Minibinder mutants against a Rhodobacterales ADP-ribose pyrophosphatase

The target was ADP-ribose pyrophosphatase from Rhodobacterales.

Target sequence: MQEVFVTGPLAWSPLLEIVSGGEMPGPTRPARLSGAGLDLGRDTCFPPLVPWSEGAADGILVDVPERILFDRVEFFAAVLGLTPVPKHIEVNGESLAAIAFLGDTDSVAGPAWDEAGWSARWGAIALGAATEIMAYFGRKDAREVQAHLQMVLARAAARAAAANTPPATVRSATPSSEVDEAAQELSHAGFFLTRTHSLRHPVFDGHVSPLLRREVFVATDAAIVLPYDPVRDRLLLVEQFRMGPYGRGDPLPFVLEPVAGRVDAGETPEATAQREAWEEAGLRLTGLEHMTSHYCSPGCSTEFYHCYLGLTDLPDMEKGRGGLETENEDIRTHVLSFDRAMELIESGEANIGPLVLMLLWLQRERPRLRSAS

Starting binder: VVTFDEAELDGLSDDEILARARKALDEIEKHGAEDEEDILAKISNALANLKDPGSPEALELKARVRRRMNQILV

The two are predicted to dock like this:
């Protein structure tokens, strides 16, 4: 039996239950650790507990009776960059020996820990991230998982965002809770993630399907922005090599696209659109108008795109690279008239789904956008 | 051979971490790397964990990582 002190996110019982395999690892008591504190000076899903001679951290002392449960908590902590350290913990006026998990950063400044505020912002992301992290327990070293933590967080953020579902006025309102999932496994877990589900789902005659085995490509949300100058009637596209066309056997695997990038955990799609326009094309957007948010290929992928019109000035037609000083020979930009871009749809040269959708959207809205400029 | 080992970052200052990240990115951009995706993920994680992740050099290197990763993602 091992006494363990946890604080911050790990003291939140829904998270600790996932880390521990579905239920709390043992009895808990309110507890306090002196000489340490949570690093709350940055906006992050998992603020670390760090040494701080003048600090203290409130949390819980957990009686962990089984070695495997301790190993699970230790693995999760290690993925977050935390190591087990023997400490003396204050519990009901007494000092008890326990293991705490500390990082080695020494920057501690910020507000008091606010579990309710943290869980409202990060709770769903934390649960999704912990579910994926713990799927690697016994399969990968914690350092290997830690190296890819930003991708884990981005996938979890996409899962959390999926709760914001559009209305069901024609489609069925049957909730996902009616799906009977027998098993779920990671069938590939490298830079990209493929998951296999074994499940039964409701069918329209009131029964359930047979047990089905389905593979899905698990991705993130992305923000896609079409920069447009309504005064000059010009737009900006990005050109690059893509593995999809190449892998399909397209003899010309360089494609034209809007500006695009992954939505990171803790960032909104709108903020991502602004950031990517600057980073990819050197553009400061003066306005941002939402077009659509949509699934790309719902039969095989979780990929979900948030598409925006980005208002900007495009005074030069000869712009070959963005505003950032870049030596990246793999990407170039094109400033085109609207009419030239529509010719590319006719010829099929513009054949990336979001680009086609966004140009047709622009065609519909262009009179309004140009009269308002 | 380009490497970026997070275990070797323990105890380093932000400036030292940034210097290592810049060196790895410079090499990747010039010559590529066998495990490029893995190295980019490691750099991304290290930059997220800096004491001052909003510094000008940190933001520059984050943008370089994202640009390279966008060729793979999205």

All structures and binding effects described here were computed, not measured.

The first mutant, E6L, replaced a binder loop glutamate that only grazed the target's Arg143, Gln146 and Ala147. The predicted call was better binding than the starting design. Leu6 packed against Gln146 and Ala147, suggesting that a nonpolar side chain suited this helical surface. This mutant became the reference, the best design so far and the base for further replacements.

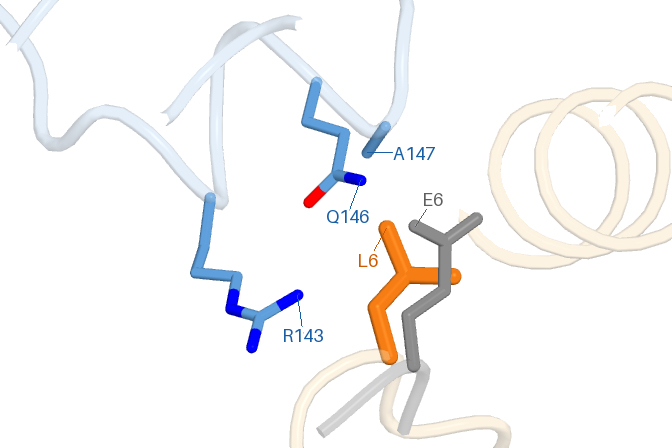
E6L, with the old side chain in gray, the new one in orange, and target Arg143, Gln146 and Ala147 in blue. Here and below, any dashes link polar atoms that lie close in one sampled model; the text goes by what most predictions agree on, which may be fewer bonds.

I72V shortened a residue in the binder's third helix that rested on target Phe191 and Phe192. The binder bearing it was predicted to engage the target less tightly than the reference did. Val72 reached only Phe191, so isoleucine's extra carbon was probably needed to span both rings. Ile72 stayed.

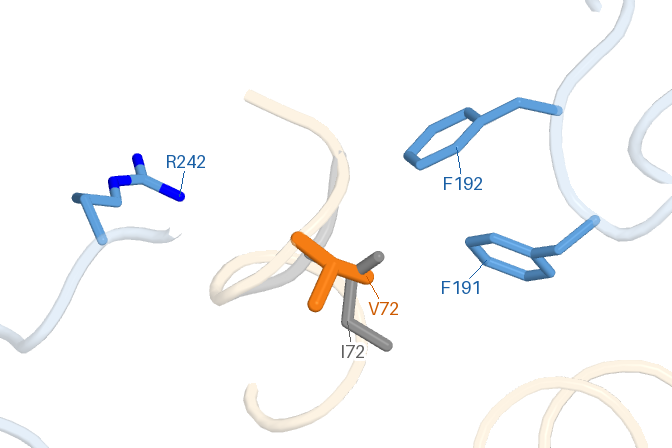
I72V beside target Phe191, Phe192 and Arg242.

S44E changed a second-helix serine that brushed target Gln150. With this replacement, the binder ended up binding better in the model. Glu44 lay against Gln150 and formed a salt bridge with target Arg262, which apparently outweighed the nearby negative charge of target Asp264. S44E joined the reference.

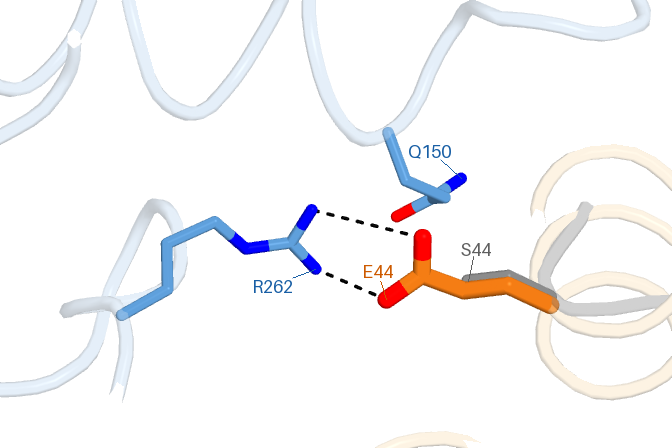
S44E beside target Gln150 and Arg262.

K42R exchanged a second-helix lysine lying against target Ala147 for another basic residue. In the prediction, the variant looked like neither a better nor a worse binder than the reference. Arginine kept the same charge and the same contact, which likely explained the tie. The reference was unchanged.

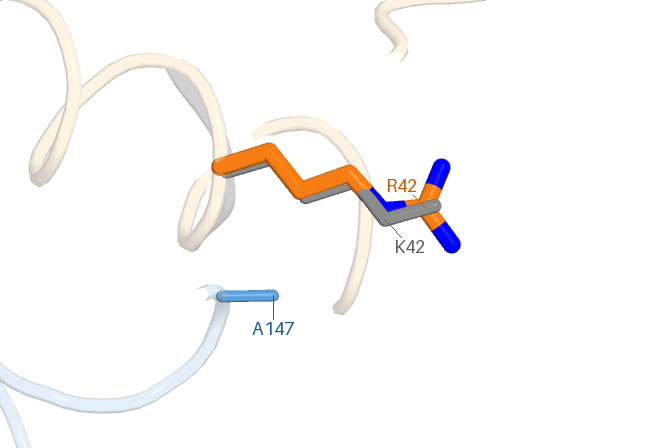
K42R beside target Ala147.

R20K altered a first-helix arginine with no lasting target contact. If the binder took it on, engagement was expected to be preserved. Lys20 found no steady partner either, as might be expected away from the interface, and was not kept.

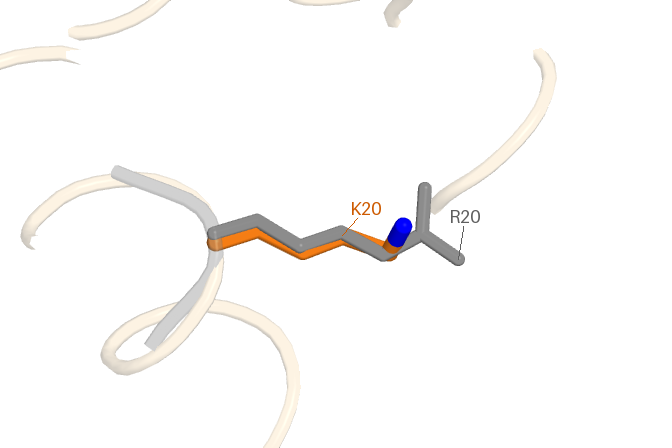
R20K, with no target residue near enough to draw.

L6H/N45Q/N70D/V74W altered both ends of the binder and its second helix. Leu6 had touched target Gln146 and Ala147, and Asn45 had touched Gln146. Asn70, in the third helix, had hydrogen-bonded to target Glu276, Glu280 and the Ala260 backbone. The terminal Val74 had nestled against target Ala222, Ala260 and Tyr305, its backbone bonding to Arg242. The computed call was worse, and the mutant was dropped. His6 lost Gln146, while Gln45 gained hydrogen bonds to target Gln150. Trp74 spread over more of the target but lost the Arg242 bond. Asp70 traded hydrogen bonds for a negative charge beside the target glutamates, a plausible source of repulsion, although no replacement was tested alone.

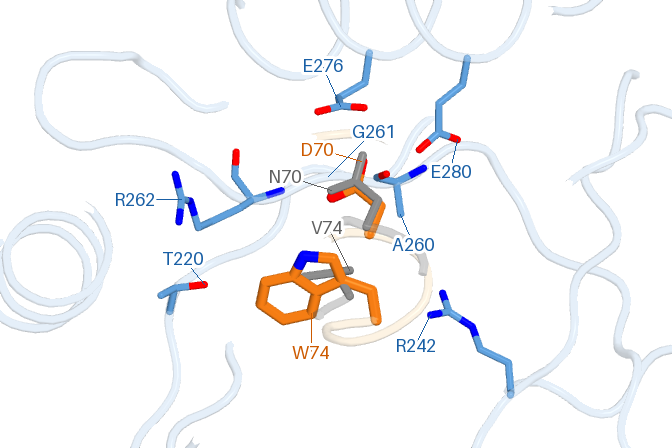
V74W and N70D among target residues including Arg242, Ala260, Arg262, Glu276 and Glu280.

A63K lengthened a third-helix alanine that touched target Glu279. The binder bearing it was modelled as engaging the target about as tightly as the reference did. Lys63 also reached target Leu324 but formed no salt bridge with Glu279, perhaps explaining why the added charge brought little. Ala63 stayed.

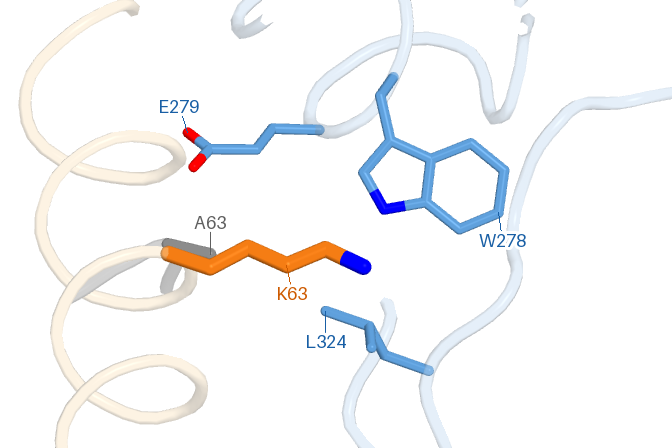
A63K beside target Trp278, Glu279 and Leu324.

In K30Y/D38Y/M69V/V74A, the old first-helix Lys30 had no steady partner, second-helix Asp38 had hydrogen-bonded to target His148, and third-helix Met69 had leaned on target Phe191. Val74 had sat against target Ala222, Ala260 and Tyr305. As for this combination, predicted binding ended up far worse, and it was discarded. The mutant could not be placed reliably on the target, so its contacts were unknown. Disrupting a hydrogen bond while shrinking nonpolar side chains may have been responsible.

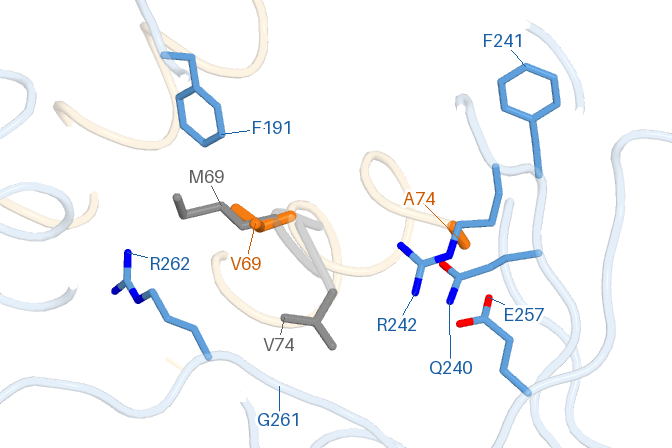
V74A and M69V, overlaid on the earlier design's pose, near target residues including Phe191, Arg242 and Arg262.

K30V/L50D/R67P/L73A again changed the unpartnered Lys30. The backbone of loop residue Leu50 had bonded to the target's Arg42, and third-helix Arg67 had skimmed target Glu279, Asn328 and Ile331. Leu73, in the tail, had packed against target Met151, Phe191, Phe192 and Arg262, with a backbone bond to Arg242. The variant looked like a far worse binder than the reference in the prediction and was set aside. Ala73 retained only Phe191, Asp50 lost the backbone bond, and Pro67 made only faint contact. Lost hydrophobic packing and a proline straining the helix were both plausible causes, but could not be separated.

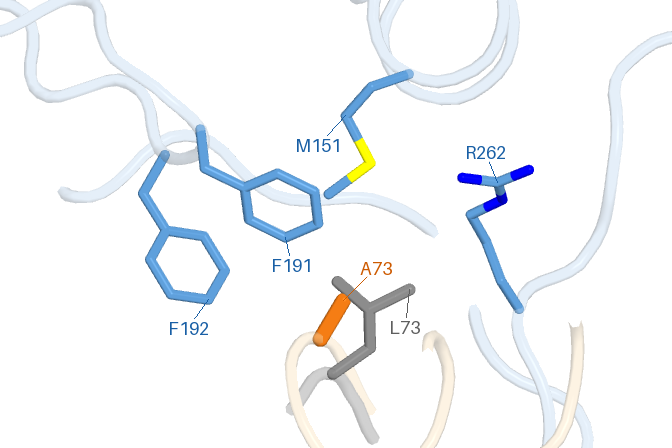
L73A beside target Met151, Phe191, Phe192 and Arg262.

L6F put a ring in place of the loop leucine covering target Gln146 and Ala147. If the binder adopted it, engagement was predicted to hold about steady. Phe6 covered the same residues, suggesting that this patch rewarded nonpolar contact but not extra bulk. Leu6 stayed.

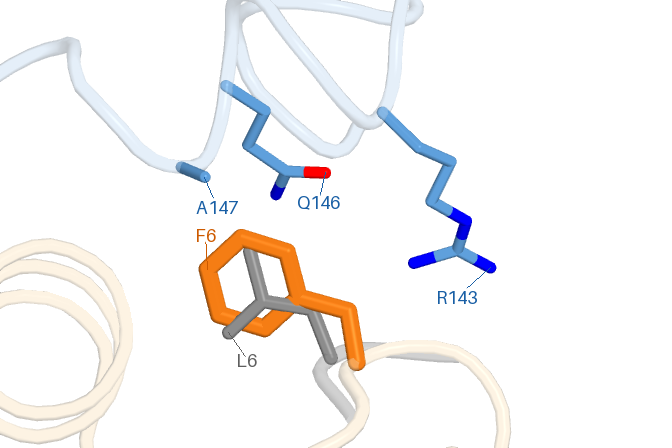
L6F beside target Arg143, Gln146 and Ala147.

E34P/A41L/K42R/L59A involved loop Glu34 and third-helix Leu59, neither in steady contact with the target, and second-helix Ala41 and Lys42, which touched target His148 and Ala147 respectively. The predicted call was better, and the mutant became the reference. Leu41 reached across target His148, Met151 and Phe191, although binder Met69 lost its contact with Phe191. The binder's Arg42 only grazed Ala147, and Pro34 and Ala59 found no partners. Broader hydrophobic packing by Leu41 was a possible explanation, as K42R alone had been neutral, but A41L was never isolated.

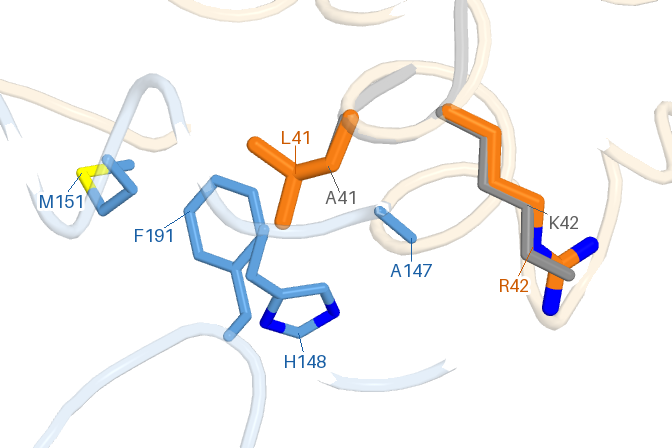
A41L and K42R beside target Ala147, His148, Met151 and Phe191.

E37V replaced a second-helix glutamate lying against target Phe191. The binder bearing it was computed to engage the target less tightly than the reference did, so Glu37 stayed. Val37 still touched Phe191, and the contacts did not explain the decline. Valine's weaker tendency to form helices may have contributed.

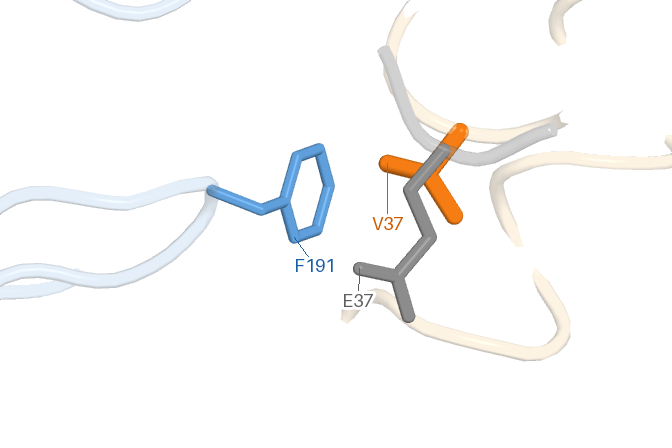
E37V beside target Phe191.

A7D added a charge at a loop alanine that scarcely reached target Arg143. With it, the modelled binder ended up binding about as well as before. Asp7 formed a salt bridge with Arg143, but the cost of stripping water from the charges may have offset the gain. It was not carried forward.

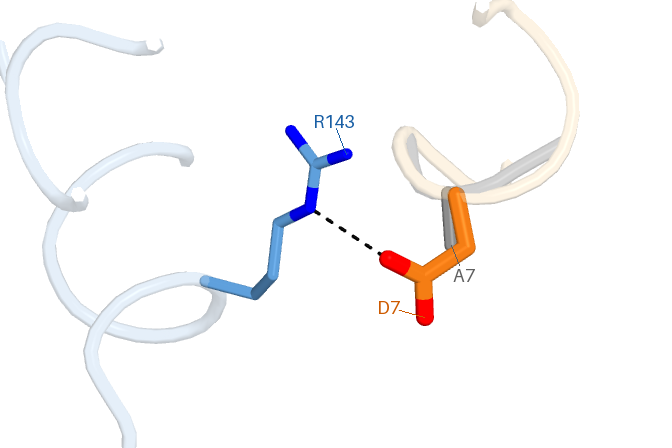
A7D beside target Arg143.

E44S restored the original second-helix serine where Glu44 had contacted target Gln150 and paired with Arg262. In the model, this variant looked like a far worse binder than the reference. Ser44 hardly reached Gln150, the salt bridge disappeared, and binder Leu73 also lost contact with Arg262. Together with S44E, this suggested that glutamate's reach and charge mattered here. Glu44 was retained.

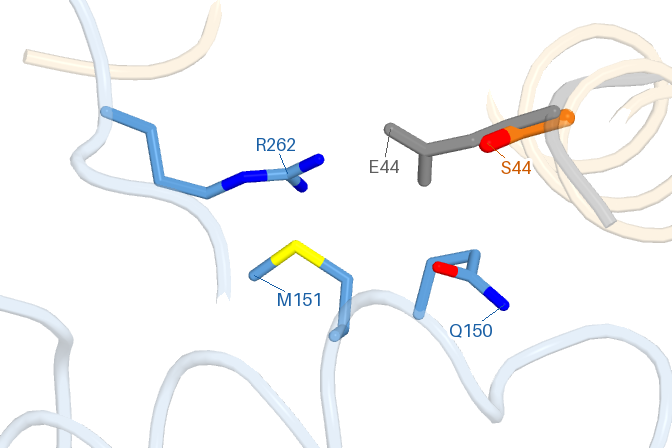
E44S beside target Gln150, Met151 and Arg262.

The best design overall carried E6L/E34P/A41L/K42R/S44E/L59A. It was predicted to bind far better than the starting design, with a confidently modelled interface.

Final binder: VVTFDLAELDGLSDDEILARARKALDEIEKHGAPDEEDILLRIENALANLKDPGSPEAAELKARVRRRMNQILV

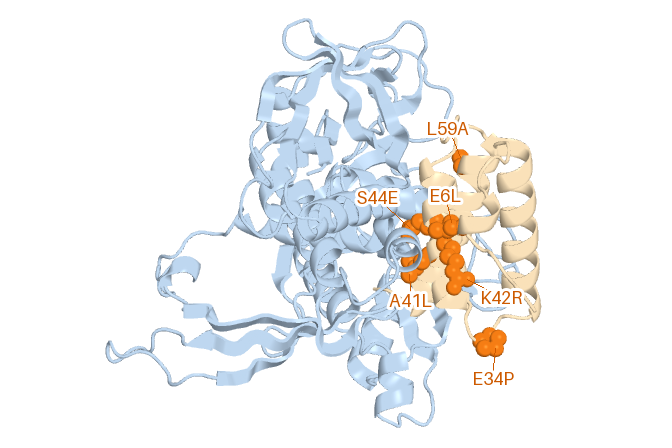
The final complex, with the target in pale blue, the binder in pale orange, and side chains that differ from the start as orange spheres.

The predictions favored a binder that covered the target's Met151, Phe191 and Phe192 with sizeable aliphatic side chains, here Ile72, Leu73 and probably Leu41. They also favored glutamate at binder position 44, facing target Arg262, and leucine or phenylalanine at position 6, over target Gln146 and Ala147. The best design kept the neutral amide of Asn70 beside target Glu276 and Glu280, the Asp38 hydrogen bond to target His148, and a compact Val74 in a tail whose backbone bonded to target Arg242. Binder Arg66 and Arg68 supplied further salt bridges but were never varied. The clearest changes to avoid were shortening Glu44 or Ile72 and placing valine at position 37. Combined mutants gave less certain warnings against an acid at 70, proline at 67, alanine at 73, and much larger or smaller side chains at 74.